User: How can a small binder grip a site that mixes greasy side chains with charged groups and exposed backbone? The target is mycothiol acetyltransferase from Actinomycetes, and the binder has 78 residues.

Target: MATATVRPATDDDVDAIMGIQDRTWRTAYAGLLPEEAFASLTSDAARSHWTDAVHAGDGFHLLVALEGDEIVGFAAAARYAGAGDLSIAEVSALLVEPRWGRRGHGGRLLATAATALRAAGEQTGRVWVPEADAASRGFYARAGWEPDGAVRTLDTGTGTIREIRMAGTLDLRLVE

Starting binder: MTKEKKKKLIKAAIQLALLFGIPLNKFFFKRLKKEMQKKFGVKVKEFIKFLKEVLEDLESSQGNLDVVINEKDFMDDD

Reply: It has to cover nonpolar surface while giving any polar groups it buries a partner. All the structures and outcomes here are computed, with no experimental check.

User: Would you expect L24N to help the binder engage the target?

Reply: Yes, it is predicted to help, and becomes the working design. Neither side chain holds a steady contact from this loop position, so the benefit may be indirect. The pose shifts, bringing binder Phe27 onto target Ala56 and pairing the backbones of binder Gln62 and target Thr153.

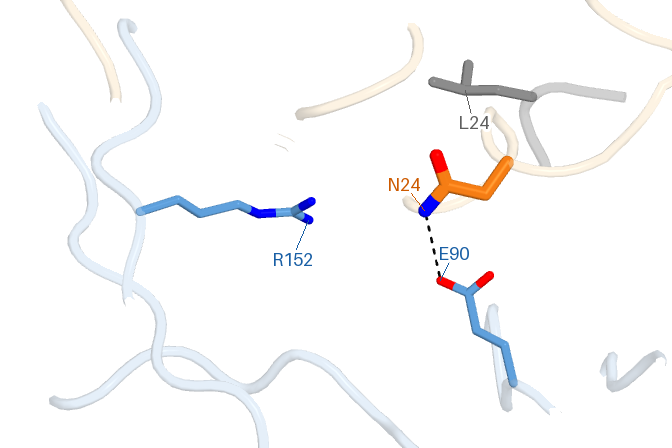
L24N near target Glu90 and Arg152, with the old side chain gray, the new one orange and target residues blue. Here and below, any dashes link polar atoms that lie close in one sampled model; some don't hold up in repeat predictions, and the text doesn't count them.

User: Would it bind better or worse after L19F with I22T?

Reply: Worse, the model suggests. In the binder's first helix, Phe19 keeps target Leu33 and trades Thr156 for Trp25. In the following loop, Thr22 gains target His49, but binder Phe20 loses target Ala37. Neither substitution can be blamed alone.

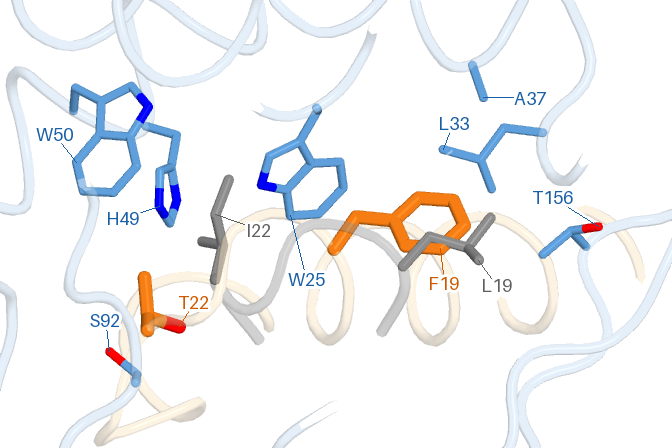
L19F and I22T with target Trp25, Leu33 and His49.

User: Does K43P weaken the interaction?

Reply: No, the predicted interaction is essentially unaffected, and Lys43 stays. Neither lysine nor proline engages the target from this loop.

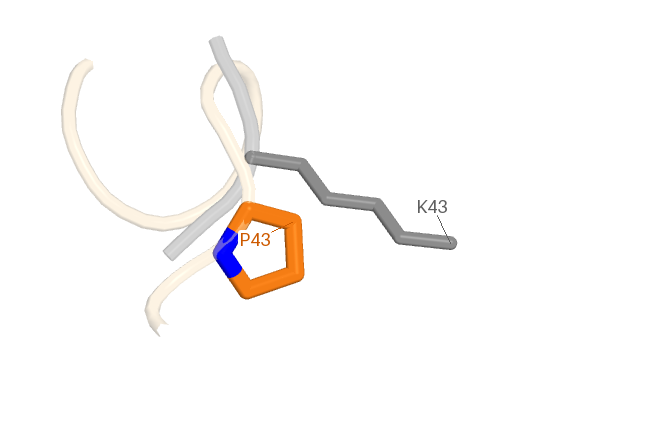
K43P, with no target residue close enough to draw.

User: Compare F20Q plus N25M with the working design: which binds more tightly?

Reply: The variant, by prediction, so both substitutions carry forward. Binder Phe20 packs on target Ala37 and Leu41. Glutamine keeps Leu41 and the backbone hydrogen bond to target Gln21, adds a side-chain bond to Gln21 and reaches Trp25. Its amide plausibly suits this partly polar spot. Binder residue 25 makes no steady contact either way, but its share cannot be separated.

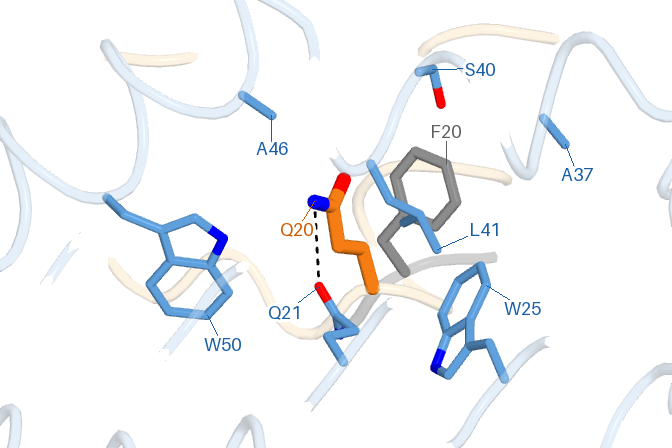
F20Q among target Gln21, Trp25 and Leu41.

User: Briefly: L19Q with N24L, and binding?

Reply: The pair is predicted to impair it severely. Binder Leu19 nestles among target Trp25, Leu33, Leu154 and Ile161. Glutamine gives these up for Thr156 and a hydrogen bond to the Asp155 backbone, probably poor payment for lost hydrophobic packing. Binder Leu24 keeps target Phe60 and adds Ala53, though it also reverses an earlier gain.

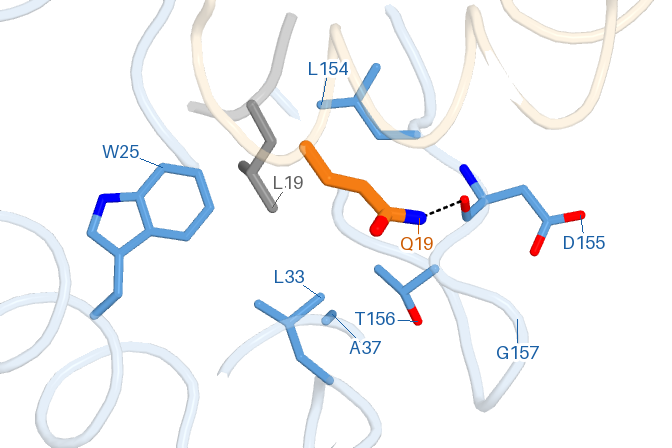
L19Q beside target Trp25, Leu33, Asp155 and Thr156.

User: Would you expect Q20R to help?

Reply: No, it should hinder engagement in the model. Arginine still lies against target Trp25 and Leu41 but loses the side-chain hydrogen bond to Gln21, which suggests that the amide pairing matters.

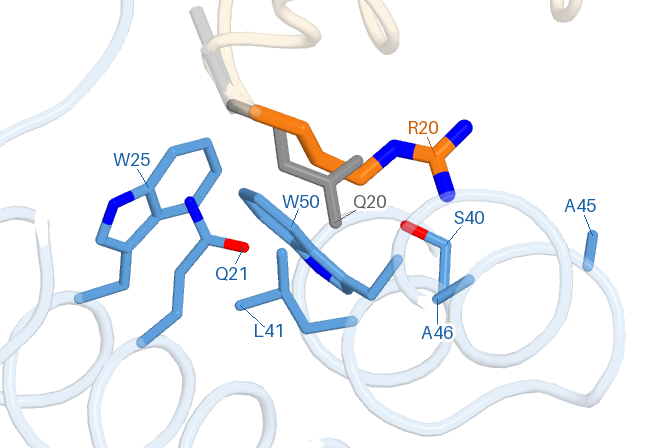
Q20R with target Gln21, Trp25 and Leu41.

User: Better or worse after D66Y?

Reply: Much worse, as predicted binding goes. From a binder loop, Asp66 forms a salt bridge with target Arg165 and a hydrogen bond with Trp128. Tyrosine packs on target Tyr80 and Gly82 but makes neither polar link, so the carboxylate seems more valuable than extra surface.

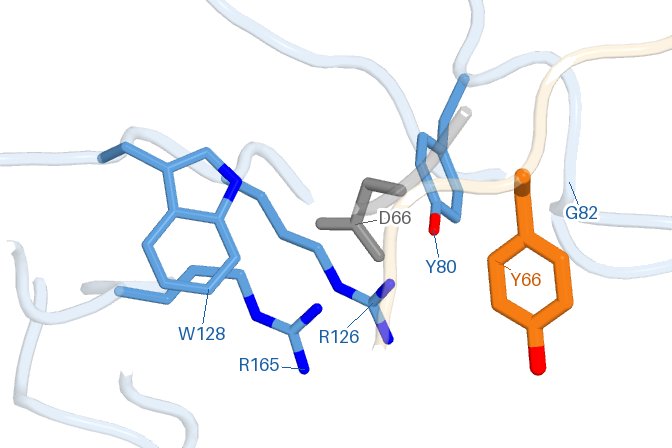
D66Y near target Tyr80, Trp128 and Arg165.

User: Does L18N weaken the interaction?

Reply: Yes, the modelled interaction weakens sharply. Binder Leu18, in the first helix, rests on target Leu154, whereas the polar asparagine only grazes Arg152. Binder Gln15 and Leu16 also lose packing, so the damage appears to spread along the helix.

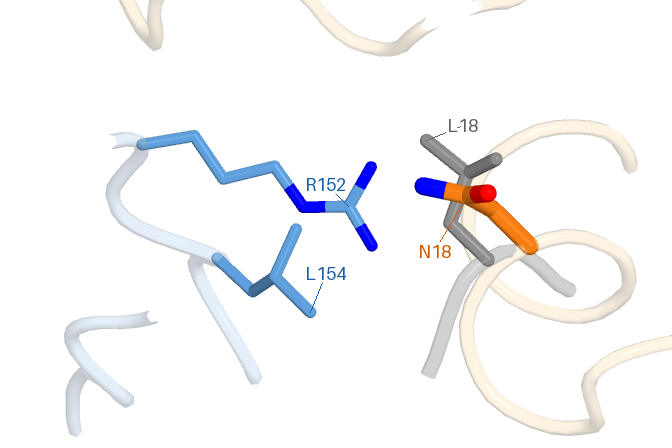
L18N beside target Arg152 and Leu154.

User: Which binds more tightly, G21S with N64F or the working design?

Reply: The working design is expected to. Binder Gly21 bonds through its backbone to target Ser92; serine instead packs there and bonds to Arg152. Binder Phe64 also settles on Arg152, which asparagine only brushes. However, the pose moves, and binder Gln20 loses its backbone bond to target Gln21. Either substitution could be responsible.

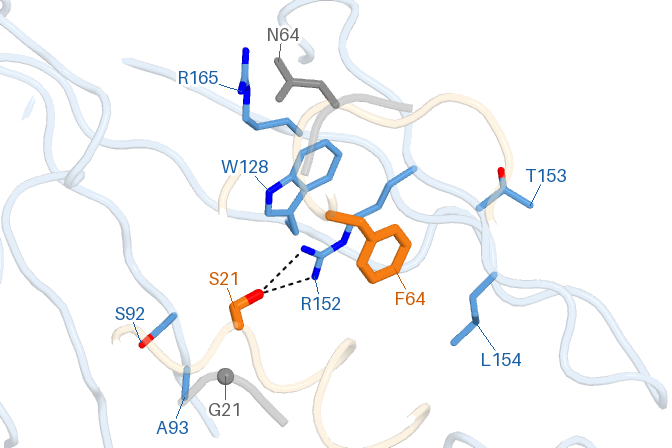
G21S and N64F with target Ser92, Trp128 and Arg152.

User: Briefly: Q15R with L19Q?

Reply: They greatly impair predicted binding. No reliable pose emerges, so new contacts cannot be read. The pair removes both the glutamine that bonds to the backbone of target Asp155 and the leucine that fills the hydrophobic patch.

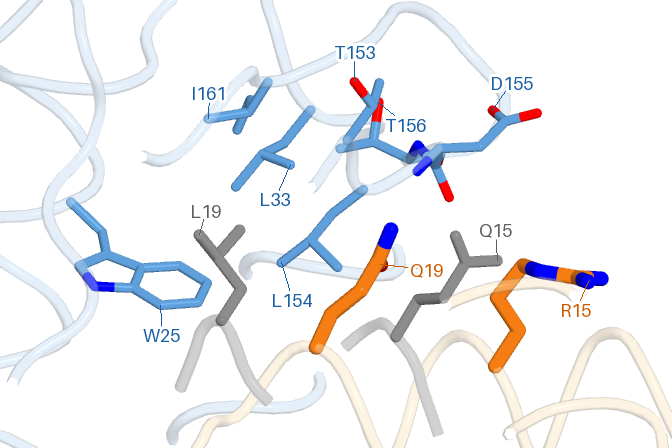
Q15R and L19Q laid onto the earlier design's pose, near target Trp25, Leu33 and Asp155.

User: Would you expect Q62K to help?

Reply: No, computed engagement seems unaffected, and Gln62 remains. Lysine, in the binder's third helix, drops the side-chain hydrogen bond to target Thr153 but keeps the packing and backbone pairing, which may be what counts.

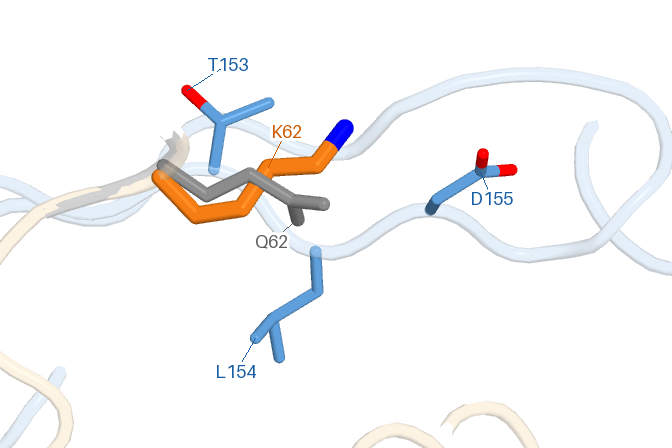
Q62K beside target Thr153, Leu154 and Asp155.

User: Better or worse after I22A?

Reply: Far worse, according to the prediction. Binder Ile22 now leans on target His49, while alanine only skims Ser92. Binder Gln15 and Leu16 lose contacts too, as though isoleucine's bulk helps seat the preceding helix.

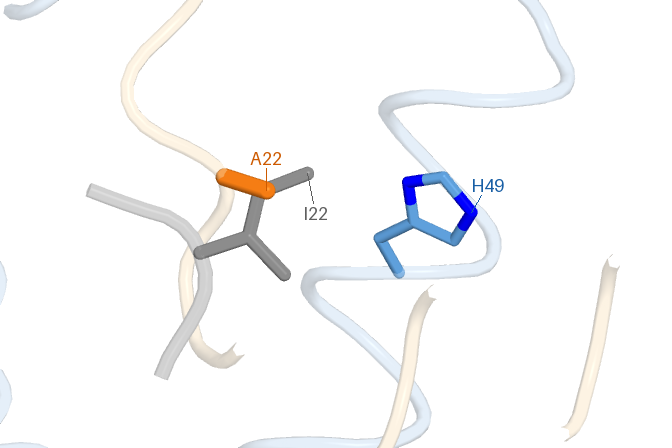
I22A facing target His49.

User: Does L19W weaken the interaction?

Reply: Yes, it is predicted to. Tryptophan keeps most of leucine's partners and adds target Ala37 and Thr156, but loses Leu154. Binder Gln15 also loses its bond to target Asp155, and binder Leu16 leaves target Trp25. The large ring may crowd its neighbours out of place.

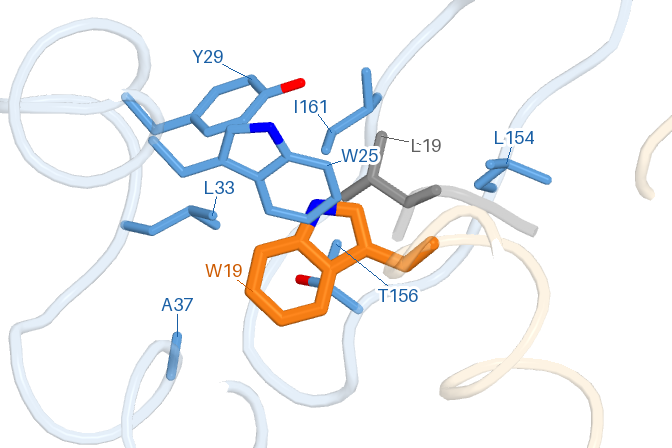
L19W among target Trp25, Leu33, Ala37 and Ile161.

User: Which binds more tightly, Q15N with G21S or the working design?

Reply: The working design does, in the model. The shorter Asn15 hardly reaches target Asp155, and Ser21 lacks glycine's backbone bond to target Ser92. Both variants carrying G21S fare worse, but neither isolates it.

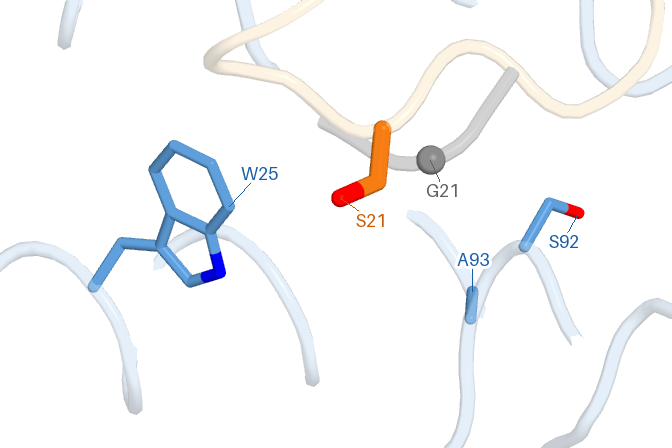
G21S near target Trp25, Ser92 and Ala93.

User: Briefly: L65F and binding?

Reply: It improves predicted binding and joins the working design. Binder Leu65 offers only a backbone hydrogen bond to target Arg152, whereas phenylalanine lies on Arg152 and Leu154, surfaces suited to an aromatic ring. Binder Asn64 also gains backbone pairing with target Val151. These gains apparently outweigh binder Leu18 leaving target Leu154 for Arg152, and binder Asp66 losing target Trp128.

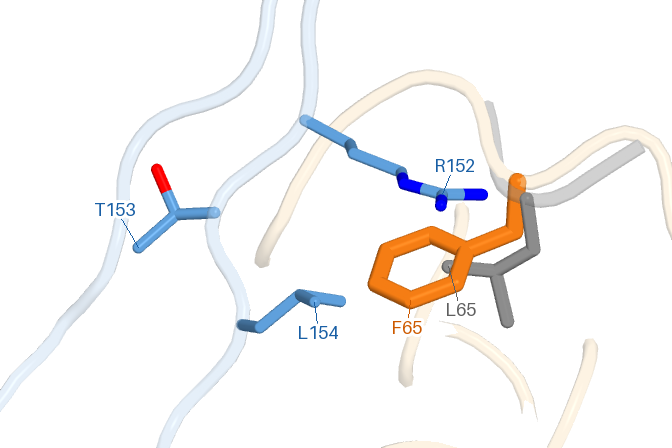
L65F beside target Arg152, Thr153 and Leu154.

User: Would you expect L18Y to help?

Reply: No, it is predicted to hinder engagement. Binder Leu18 packs against target Arg152, which tyrosine scarcely meets. Since asparagine also does poorly here, leucine's shape and nonpolar character may both matter.

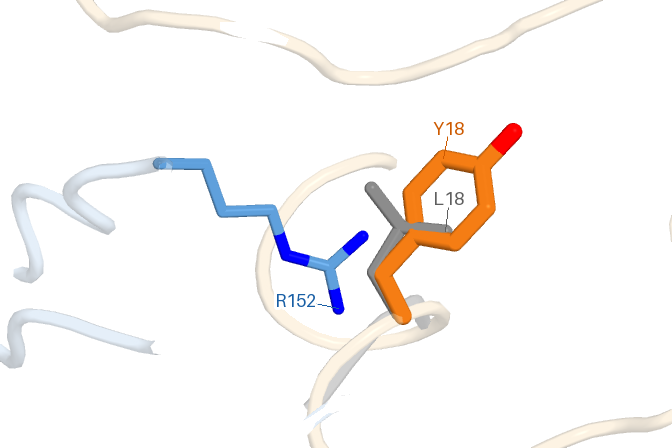
L18Y next to target Arg152.

User: Better or worse after Q20R with P23L?

Reply: Neither; predicted binding is similar, and the pair is not adopted. Binder Arg20 again lacks the side-chain bond to target Gln21, though it reaches Ala46. In the loop, Leu23 extends proline's packing on target Ala53 and Ala76 to Phe60, Ala77 and Ala78. That might offset arginine's cost, but P23L is not tested alone.

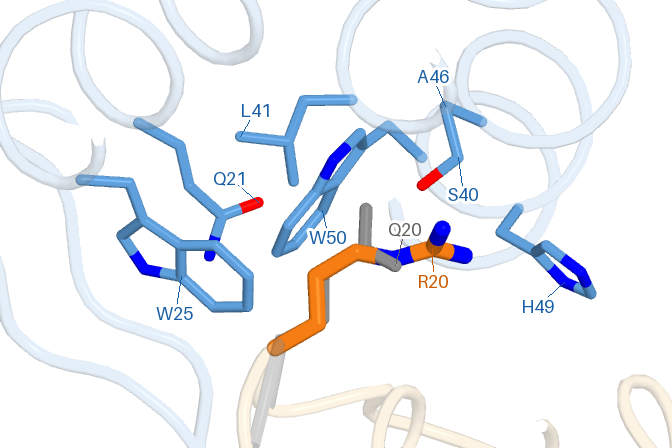
Q20R with target Gln21, Trp25, Leu41 and Ala46.

User: Does I22L with F28S weaken the interaction?

Reply: Yes, the computed interaction weakens greatly. Binder Leu22 keeps target His49 and adds Trp50 and Phe60, but Ser28, in the second helix, loses phenylalanine's hold on His49. The binder shifts, and its Gln15, Leu18 and Leu19 all lose packing. The missing ring is a plausible cause, though leucine could contribute.

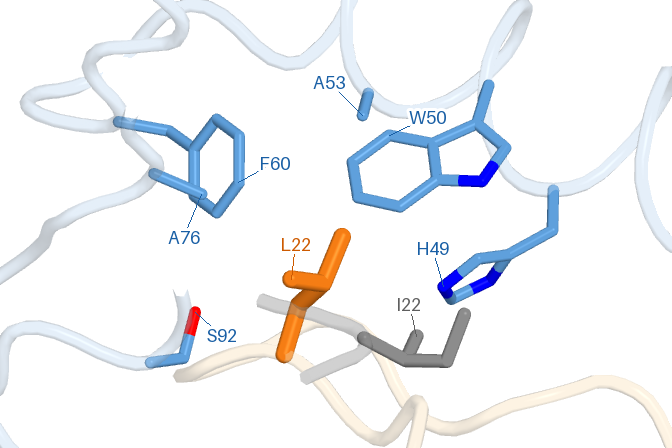
I22L among target His49, Trp50 and Phe60.

User: Which design comes out best overall?

Reply: The one carrying L24N, F20Q, N25M and L65F. It is predicted to bind far better than the start, with a confidently modelled interface.

Final binder: MTKEKKKKLIKAAIQLALLQGIPNMKFFFKRLKKEMQKKFGVKVKEFIKFLKEVLEDLESSQGNFDVVINEKDFMDDD

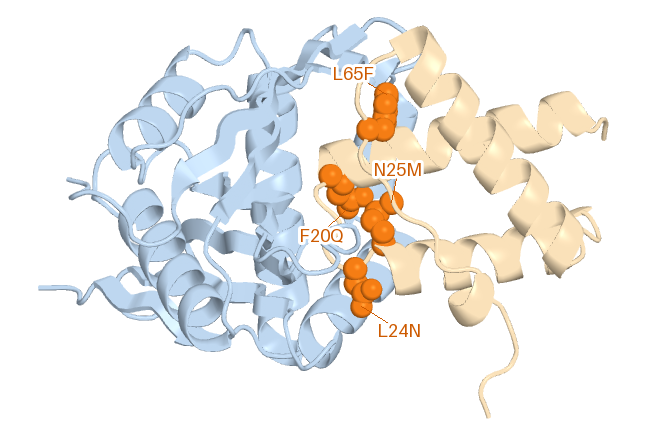
The final complex, with the target pale blue, the binder pale orange and side chains that differ from the start as orange spheres.

User: What does this target want from a binder?

Reply: The predictions favor leucines in the first helix, with Leu19 in the patch around target Trp25, Leu33, Leu154 and Ile161, and Leu18 against target Arg152. Glutamines flank them, binder Gln15 bonding to the target Asp155 backbone and binder Gln20 to target Gln21, although their support comes partly from paired substitutions.

Next, they favor Gly21 and Asn24 in the loop, with the hydrophobic Ile22 and Phe28 covering target His49. Further along, the binder's backbone pairs with the target strand at Val151 and Thr153, aromatic Phe65 covers target Arg152 and Leu154, and acidic Asp66 meets target Arg165.

Binder positions 43 and 62 tolerate the changes tried. The predictions argue against polar or bulky replacements for Leu18 and Leu19, shrinking Ile22, and giving up the charge at Asp66. Extra contacts at one position often bring no predicted gain when neighbouring residues lose theirs.